An antibody Fv against a bacterial 4Fe-4S dicluster domain protein

The target is a 4Fe-4S dicluster domain-containing protein from bacteria, a kind of protein that typically holds two iron-sulfur clusters through its cysteines. The binder is an antibody Fv, with one heavy and one light variable domain. Every structure and every effect described here is computed by a structure prediction model, and none has been tested at the bench.

Target sequence: MEKFEKELNQAARERREKRKPAPKQNELTVVSVYCKGCGLCVDICPTGTLELEDNMVSKFGVSVKVAAPERCIGCRMCERRCPDFAIFVNYEKLTRGQSNGKTS

Starting Fv, heavy then light: VH: QVQLQESGAEVMKPGASVKISCKATGYPFTYYTMEWMKQRPGGGLEYIGEIILQRGITYYNEKFKGKATFTADTSSNTAYMQLSSLTSEDSAVYYCARLSNNSLYWGQGTTLTVSS VL: DIELTQSPATLSVTPGDSVSLSCRASQSVDFVLHWYQQKSHEPPRLLIKYADELESGIPSRFSGSGSGTDFTLSINSVETEDFGMYFCGQNFDDLFTFGGGTKLEIK

Folding the sequences together gives this model.
Amino acid sequence: MEKFEKELNQAARERREKRKPAPKQNELTVVSVYCKGCGLCVDICPTGTLELEDNMVSKFGVSVKVAAPERCIGCRMCERRCPDFAIFVNYEKLTRGQSNGKTS
Amino acid sequence: QVQLQESGAEVMKPGASVKISCKATGYPFTYYTMEWMKQRPGGGLEYIGEIILQRGITYYNEKFKGKATFTADTSSNTAYMQLSSLTSEDSAVYYCARLSNNSLYWGQGTTLTVSS
Amino acid sequence: DIELTQSPATLSVTPGDSVSLSCRASQSVDFVLHWYQQKSHEPPRLLIKYADELESGIPSRFSGSGSGTDFTLSINSVETEDFGMYFCGQNFDDLFTFGGGTKLEIK
């Protein structure tokens, strides 16, 4: 990982240290094969839930991981801003519970 | 030092179009999104939308669809907003802002005056 | 849309006074609310991020508190340079919104 990517992870850990687990559990789904490791979602996440990791199976060598799933507050900022459509909030709940459901 | 430099003030006639530029320096331009805001006389702030510079993906507040169009030139680290079919309601100060750590870091603003 | 209501609209004080500014959200934004200062003829400037985190370079007389729907910006011992407009902004929802502002002016 490059210096910028390590700095993103450090900032995420600092945000995580300031936060308690969310009162309601949210589910994050990452499709690692789509992820280019740009770090936009790590930077935007207010709870430090996400980090970048070295990933040998990724074409880009870096991808996002869900480092602290219990911190997620369900705001969908990461999902909305992912340029690769590689991360989704509560996707399984939406698809399991609705015959006509849409994903965001 | 992080800096967003917007283009200068514009005076336009109704029905015209204008293109406001926002040049970014001091940070990796495509690592962040660029946000656009409108501030009318009296101080009210409205979010216009954003461009995700990694792939040029745009999102618009429904109020501004058809009014605002975002583009960018990554070779010059410059984002653009075009406003079309100008009316007096478009007279305002327009800001670009970098979204980093969920927070907004604002440019100096571009004053647009639309008068007949 | 998540509406943010700031109060009071205007707060007239003497330098040295301590003040509190209120921002109320129409629905929970958790802690994802930021405070901005805007002086005359200047762009907004980030003061407080995530409800209570002081931005680097901002004097420690500024502080923030709150979560959910009720938020407060506090200025301990107002200085002459602090007069201007203060806005809250929520970045919890994909449609960012701002409060109408509180003007801090000299009495």

Residues are numbered sequentially along each chain, not by an antibody scheme. The target site is strongly basic, with Arg15, Lys18, Arg19, Arg80 and Arg81, but it also has greasy patches at Phe4, Ile44, Pro46, Ile73, Met77 and Pro83, and acids at Asp43 and Asp84. In the starting model the heavy chain covers Phe4, Ile44, Arg81 and Pro83, while the light chain covers Arg19, Pro46, Ile73 and Arg80. Each mutant is compared with the parent, the best design so far, and replaces it only if predicted to bind better.

The first mutant is heavy I52M + heavy Q54G + light D30N. In the parent, heavy Ile52 and Gln54, both in CDR-H2, rest on target Arg81 and Cys38, and light Asp30 in CDR-L1 touches Ile73. The mutant is predicted to bind worse, so the parent stays. Met52 reaches Leu40 and Pro83 as well as Arg81, and Asn30 keeps Ile73, but Gly54 has no side chain to hold Cys38. That loss may outweigh what the methionine gains.

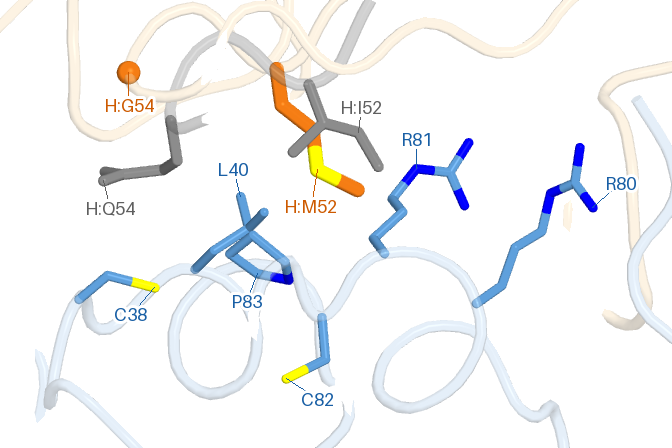
Heavy I52M and Q54G, old side chains gray and new ones orange, near target Leu40, Arg81 and Pro83 in blue. These views use one predicted model apiece and draw its polar contacts as dashes; the text goes by what most predictions agree on, which may be fewer bonds.

Next comes heavy L99I + light F31M. Heavy Leu99 in CDR-H3 sits on target Ile44, and light Phe31 in CDR-L1 covers Arg19, Pro46 and Thr47. Predicted affinity decreases, and the parent is kept. Ile99 still meets Ile44, whereas Met31 only grazes Arg19. The lost aromatic surface is the likelier cause, though the edits came together.

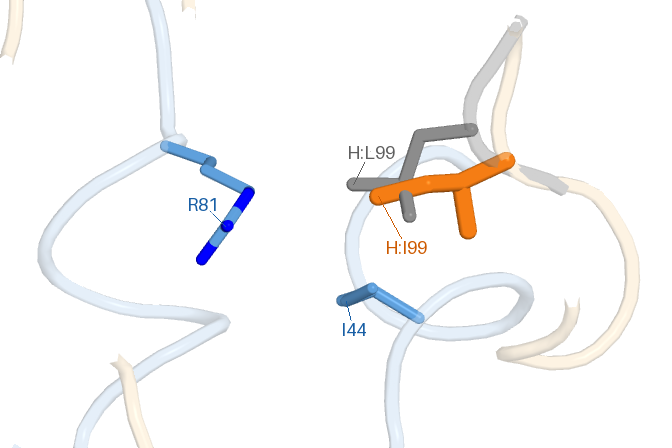
Heavy L99I beside target Ile44 and Arg81.

The next mutant combines heavy Y32D + light F31R + light F92N. Heavy Tyr32 in CDR-H1 touches target Phe4 and Asp43, and light Phe92 in CDR-L3 lies on Ile73 and Cys75. The predicted effect is strongly negative, and the parent carries on. None of the three new residues is placed with confidence, so there are no contacts to interpret. Still, Asp32 would put a negative charge near Asp43, and Arg31 a positive one near Arg19, which plausibly hurts.

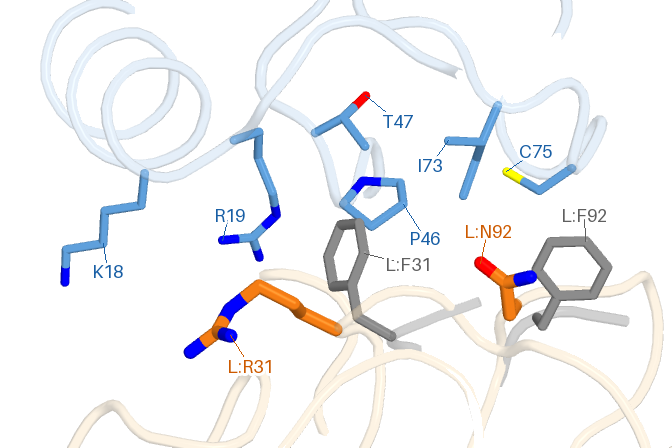
Light F31R and F92N near target Arg19, Pro46, Ile73 and Cys75.

In heavy N101L + light D93G + light D94T, the parent's heavy Asn101 hydrogen-bonds to target Arg15 and, through its backbone, to Asp43. Light Asp94 forms a salt bridge with Arg80, while Asp93 has only slight contact with Met77. This mutant is predicted to be highly deleterious and is dropped. Leu101 settles on Ile44 and Pro46, but Thr94 merely brushes Arg80 and Arg81. Removing two acids from a basic surface probably contributes.

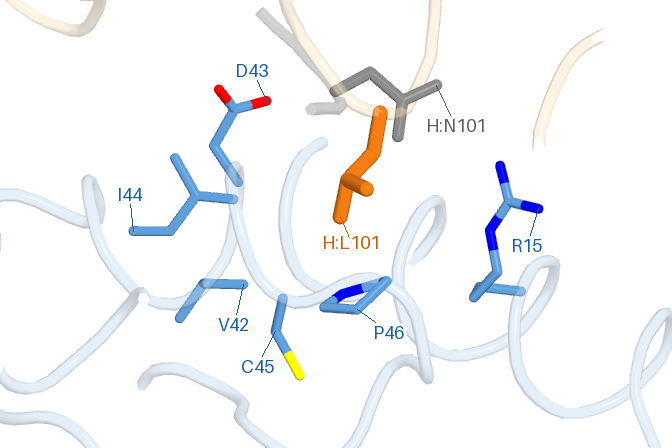
Heavy N101L near target Arg15, Asp43, Ile44 and Pro46.

Heavy T33D + heavy I52M + light F96Y follows. Heavy Thr33 has little contact with target Leu40, Ile52 rests on Arg81, and light Phe96 sits on Met77. Predicted affinity falls, and the parent remains. Asp33 does gain a salt bridge with Arg81, yet Met52 now hardly meets that arginine and Tyr96 loses its hold on Met77. One new charge pair apparently does not repay the lost packing.

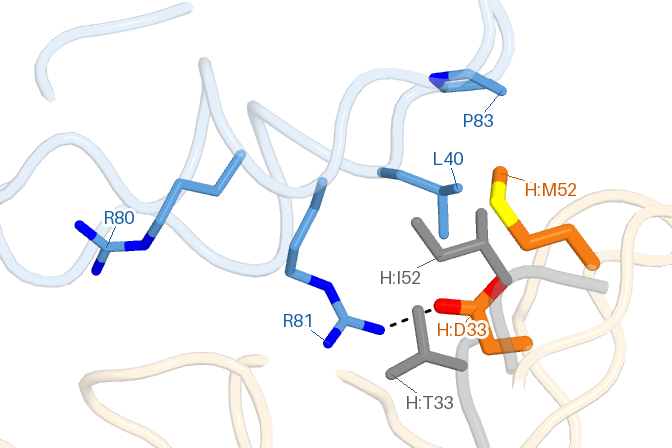
Heavy T33D and I52M near target Leu40, Arg81 and Pro83.

Heavy E35D + light D30L + light V32G changes a heavy Glu35 that lightly touches target Arg81, a light Asp30 on Ile73 and a light Val32 on Pro46. The mutant is predicted to bind far worse, leaving the parent in place. Leu30 keeps Ile73, but Asp35 and Gly32 make no lasting contact, and heavy Leu99 comes away from Ile44. Cutting valine back to glycine likely costs greasy contact at Pro46.

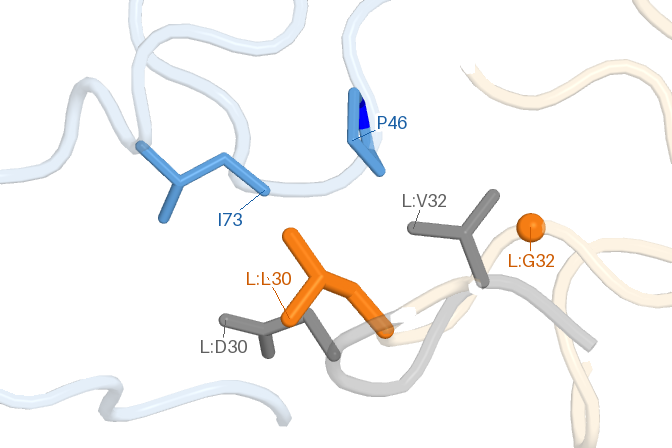
Light D30L and V32G near target Pro46 and Ile73.

With heavy Y31V + heavy L99M + heavy S100R, the starting points are Tyr31 on target Phe4, Leu99 on Ile44, and Ser100 just within reach of Asp43. The predicted effect is neutral, and the parent is retained. Val31 still covers Phe4, Met99 touches both Ile44 and Arg81, and Arg100 forms a salt bridge with Asp43. The contacts look richer, and they do not explain why nothing is gained.

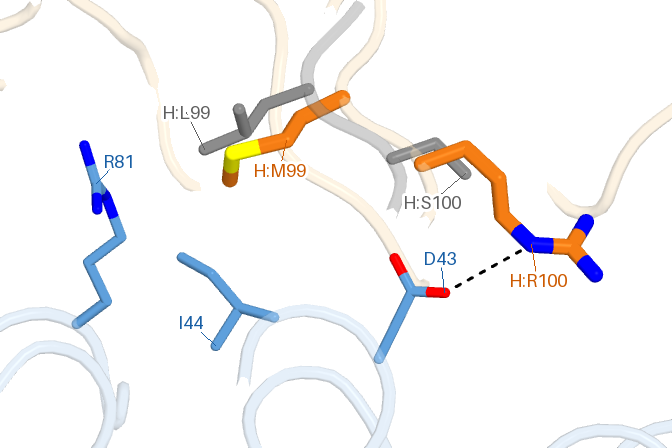
Heavy L99M and S100R near target Asp43, Ile44 and Arg81.

Light F31I + light D94W alters the Phe31 contacts with target Arg19, Pro46 and Thr47, and the Asp94 salt bridge with Arg80. It is predicted to bind worse, and the parent does not change. Ile31 keeps only Arg19. Trp94 lies on Arg80 and adds a backbone hydrogen bond to Arg81, but it has no charge to pair with these arginines, which may be part of the loss.

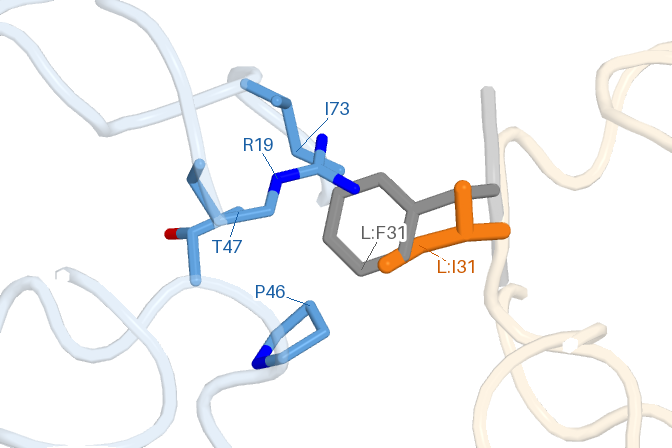
Light F31I near target Arg19, Pro46, Thr47 and Ile73.

Heavy Y31K + heavy N101G swaps the tyrosine on target Phe4 and the asparagine that bonds to Arg15 and Asp43. Predicted affinity increases, and this mutant becomes the new parent. Lys31 still lies on Phe4, and Gly101 keeps the backbone hydrogen bond to Asp43 while giving up the one to Arg15. That bond is apparently dispensable, but the contacts do not show which edit brings the gain.

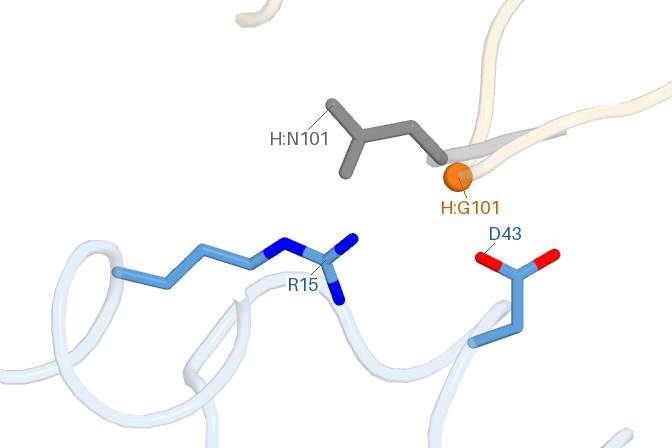
Heavy N101G near target Arg15 and Asp43.

From this parent, heavy Q54I + heavy G101N changes a Gln54 that now only skims target Cys38 and puts asparagine back at 101. The mutant is predicted to be neutral, so both edits are set aside. Ile54 makes light contact with Cys38, Leu40 and Pro83, and Asn101 recovers its hydrogen bond to Arg15. The restored bond seems to be worth little here.

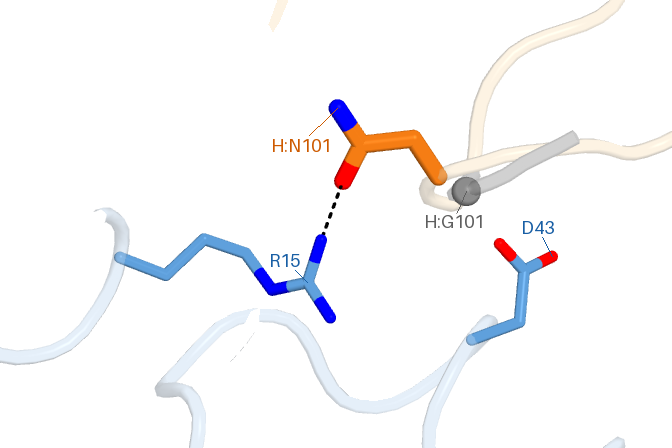
Heavy G101N near target Arg15 and Asp43.

Heavy K31I + heavy I52F + light F31L touches the new Lys31 on target Phe4, Ile52, now on Pro83, and light Phe31 on its usual trio. The predicted effect is strongly negative, and the parent stands. Ile31 holds Phe4 and Phe52 spreads over Leu40 and Pro83, but Leu31 keeps Arg19 alone. Losing the aromatic ring at Pro46 is a likely contributor.

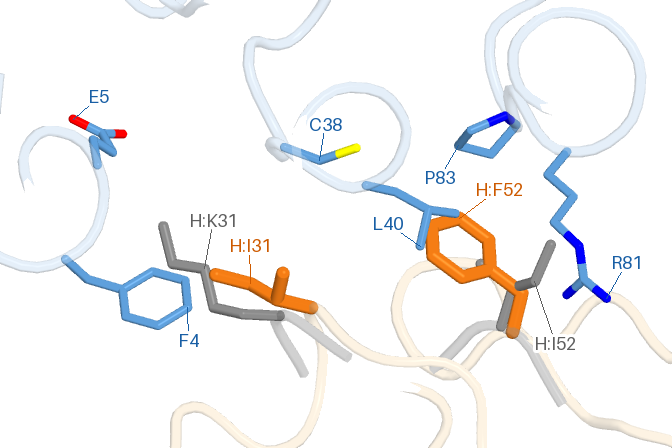
Heavy K31I and I52F near target Phe4, Leu40, Arg81 and Pro83.

In heavy S100D + heavy N102K + light F92M, Ser100 brushes target Asp43, Asn102 brushes Ile44 and Met77, and light Phe92 covers Ile73, Cys75 and Met77 with a backbone hydrogen bond to Arg80. The mutant is predicted to be highly deleterious, and the parent continues. Asp100 finds no stable partner, Lys102 ends up against Arg15, and Met92 loses Met77 and the bond to Arg80. Acid near Asp43 and lysine against arginine are both probably unfavorable.

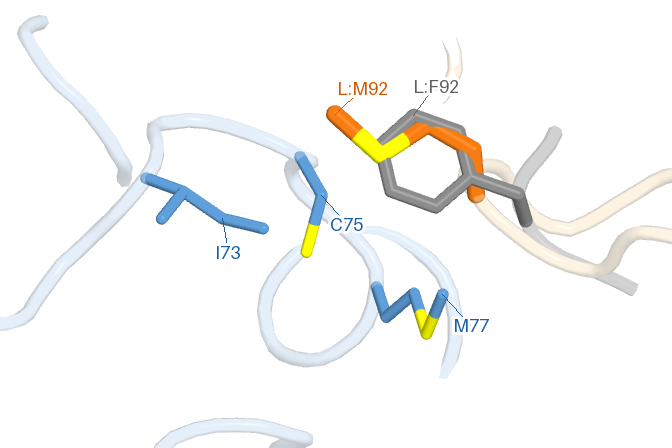
Light F92M near target Ile73, Cys75 and Met77.

Light F31P + light F92T + light D94Y replaces both light-chain phenylalanines and the aspartate resting on target Arg80. Predicted affinity falls sharply, and the parent is unchanged. Pro31 touches only Arg19, Thr92 barely reaches Cys75, and Tyr94 stays on Arg80. The loss of two large aromatic side chains fits the result.

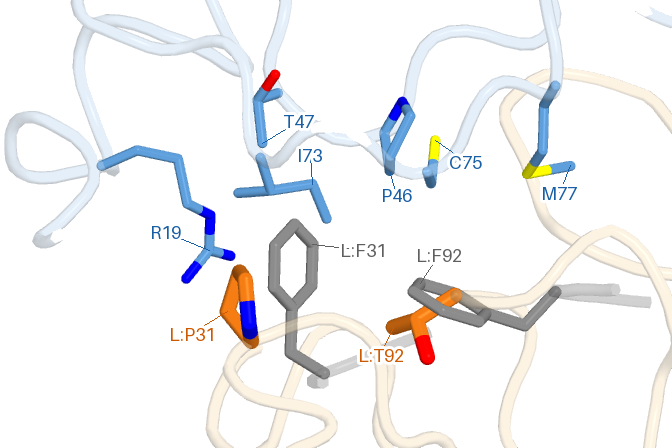
Light F31P and F92T near target Arg19, Pro46, Ile73 and Cys75.

Heavy N102F + light E53F + light D94T alters Asn102 beside target Ile44 and Met77, light Glu53 in CDR-L2, which touches Lys18 and pairs with Arg19, and light Asp94 on Arg80. It is predicted to bind far worse, and the parent is kept. Phe102 gains Ile44, Pro46 and Met77, and Phe53 and Thr94 hold their neighbors, so contact is not lacking. What disappears is negative charge opposite basic residues, a probable cause.

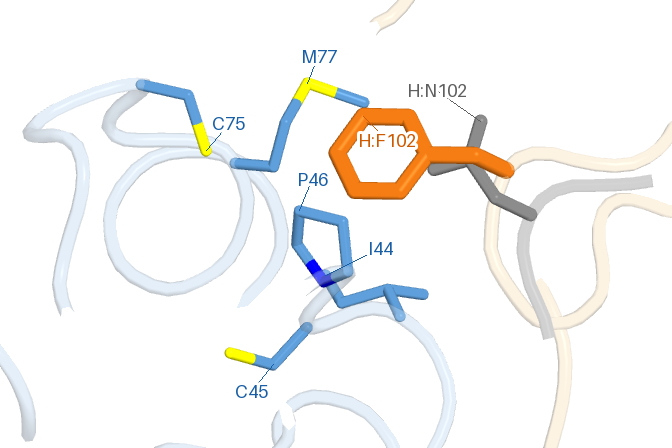
Heavy N102F near target Ile44, Pro46 and Met77.

Heavy Q54I + light D30H + light N91G starts from Gln54 near target Cys38, light Asp30 on Ile73, and light Asn91 with faint contacts to Ile44, Met77 and Arg81. The mutant is predicted to bind better and becomes the parent. Ile54 grazes Cys38 and Pro83, His30 stays on Ile73, and Gly91 barely meets Met77. Nearby, heavy Asn102 settles on Ile44 and light Tyr50 on Arg15. The gain cannot be assigned to one edit.

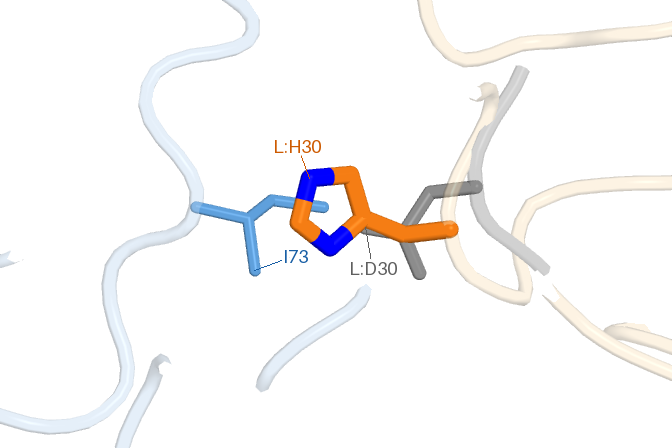
Light D30H beside target Ile73.

Heavy G101N + light V29I + light F96L brings asparagine back once more, alters a light Val29 that does not touch the target, and trims Phe96 on target Met77. The predicted effect is about nil, and the parent stays. Asn101 regains Arg15, Ile29 remains out of contact, and Leu96 touches Met77 and Arg81 only lightly. Asparagine and glycine again look interchangeable at 101.

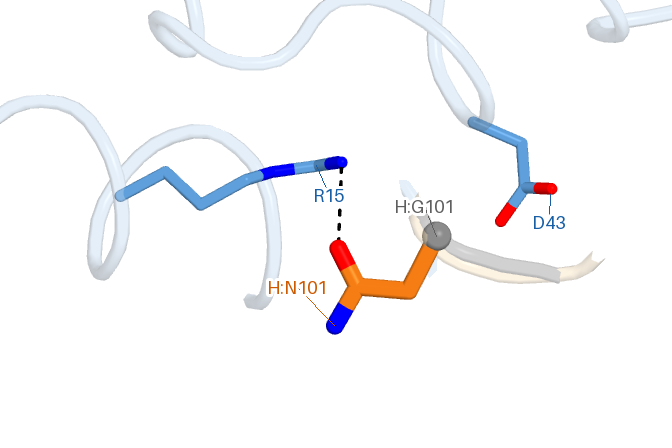
Heavy G101N near target Arg15 and Asp43.

Heavy E50Q + light F31P + light E53R affects heavy Glu50, which pairs with target Arg81, light Phe31, and light Glu53, which pairs with Lys18 and Arg19. The mutant is predicted to be highly deleterious, and the parent holds. The new residues have no reliable placement. Even so, giving up two acids, one of them for an arginine facing basic residues, is a plausible cause.

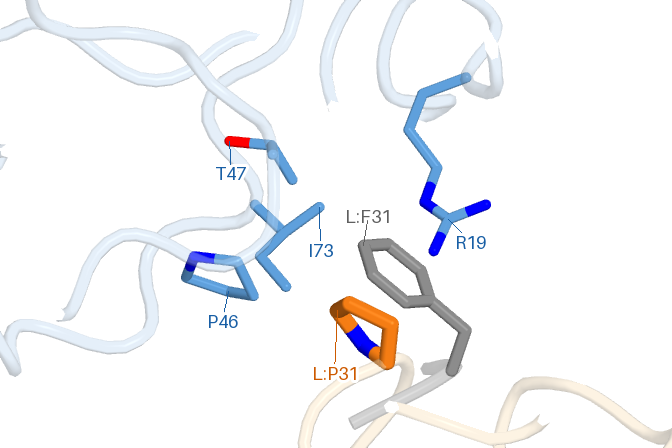
Light F31P, laid onto the earlier design's pose, near target Arg19, Pro46, Thr47 and Ile73.

Heavy I52V + light F31A shortens Ile52, which rests on target Arg81 and Pro83, and strips the ring from light Phe31. Predicted affinity drops steeply, and the parent is not replaced. Val52 only skims Arg80 and Arg81, while Ala31 keeps Arg19 but not Pro46 or Thr47. Both side chains are smaller, and the lost packing probably explains the drop.

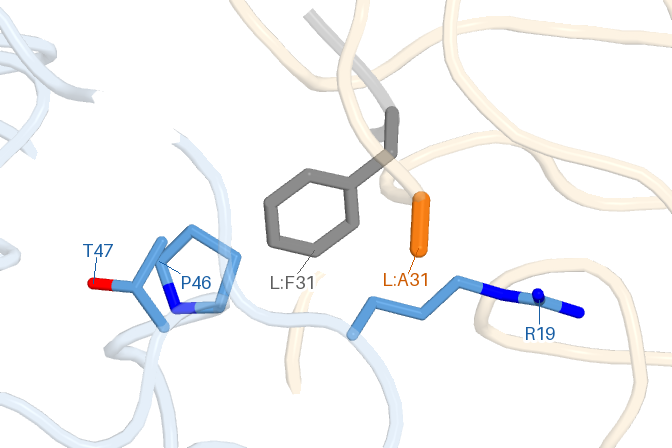
Light F31A near target Arg19, Pro46 and Thr47.

The best design is therefore the parent that carries heavy Y31K, Q54I and N101G with light D30H and N91G. It is predicted to bind better than the starting Fv.

Final Fv, heavy then light: VH: QVQLQESGAEVMKPGASVKISCKATGYPFTKYTMEWMKQRPGGGLEYIGEIILIRGITYYNEKFKGKATFTADTSSNTAYMQLSSLTSEDSAVYYCARLSGNSLYWGQGTTLTVSS VL: DIELTQSPATLSVTPGDSVSLSCRASQSVHFVLHWYQQKSHEPPRLLIKYADELESGIPSRFSGSGSGTDFTLSINSVETEDFGMYFCGQGFDDLFTFGGGTKLEIK

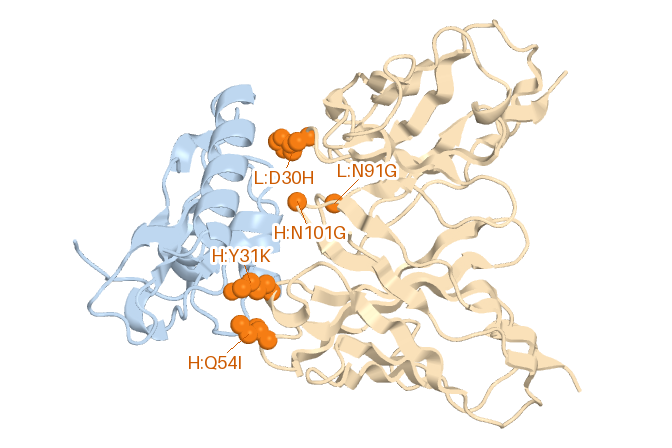
The whole final complex, target pale blue and binder pale orange, with the side chains that differ from the start as orange spheres.

The predictions favor a binder that matches this basic, partly greasy surface with acids and aromatic rings. Light 31 is the clearest case: phenylalanine spans target Arg19, Pro46 and Thr47, and every mutant replacing it, whether with an aliphatic, a proline or an arginine, is predicted to be worse, though never as a lone edit. Light 92 also appears to want phenylalanine, against Ile73 and Cys75. Light 53 and 94 and heavy 50 are best left acidic, facing Lys18 and Arg19, Arg80, and Arg81 respectively; mutants that lose these acids all do worse, again in combination. Heavy 52 seems to suit isoleucine, since methionine, phenylalanine and valine all appear in worse mutants. Heavy 99 needs a greasy side chain on Ile44, and methionine is tolerated there. Heavy 101 accepts glycine or asparagine, because its backbone makes the bond to Asp43. Lysine at heavy 31 and histidine at light 30 are compatible with the best design, but their own contributions are not isolated. Heavy Arg55, which pairs with Asp84, and light Tyr50, on Pro46, were never varied, so only their contacts argue for keeping them. The things to avoid are added positive charge facing the arginines, added acid near Asp43, and small side chains where light Phe31 sits.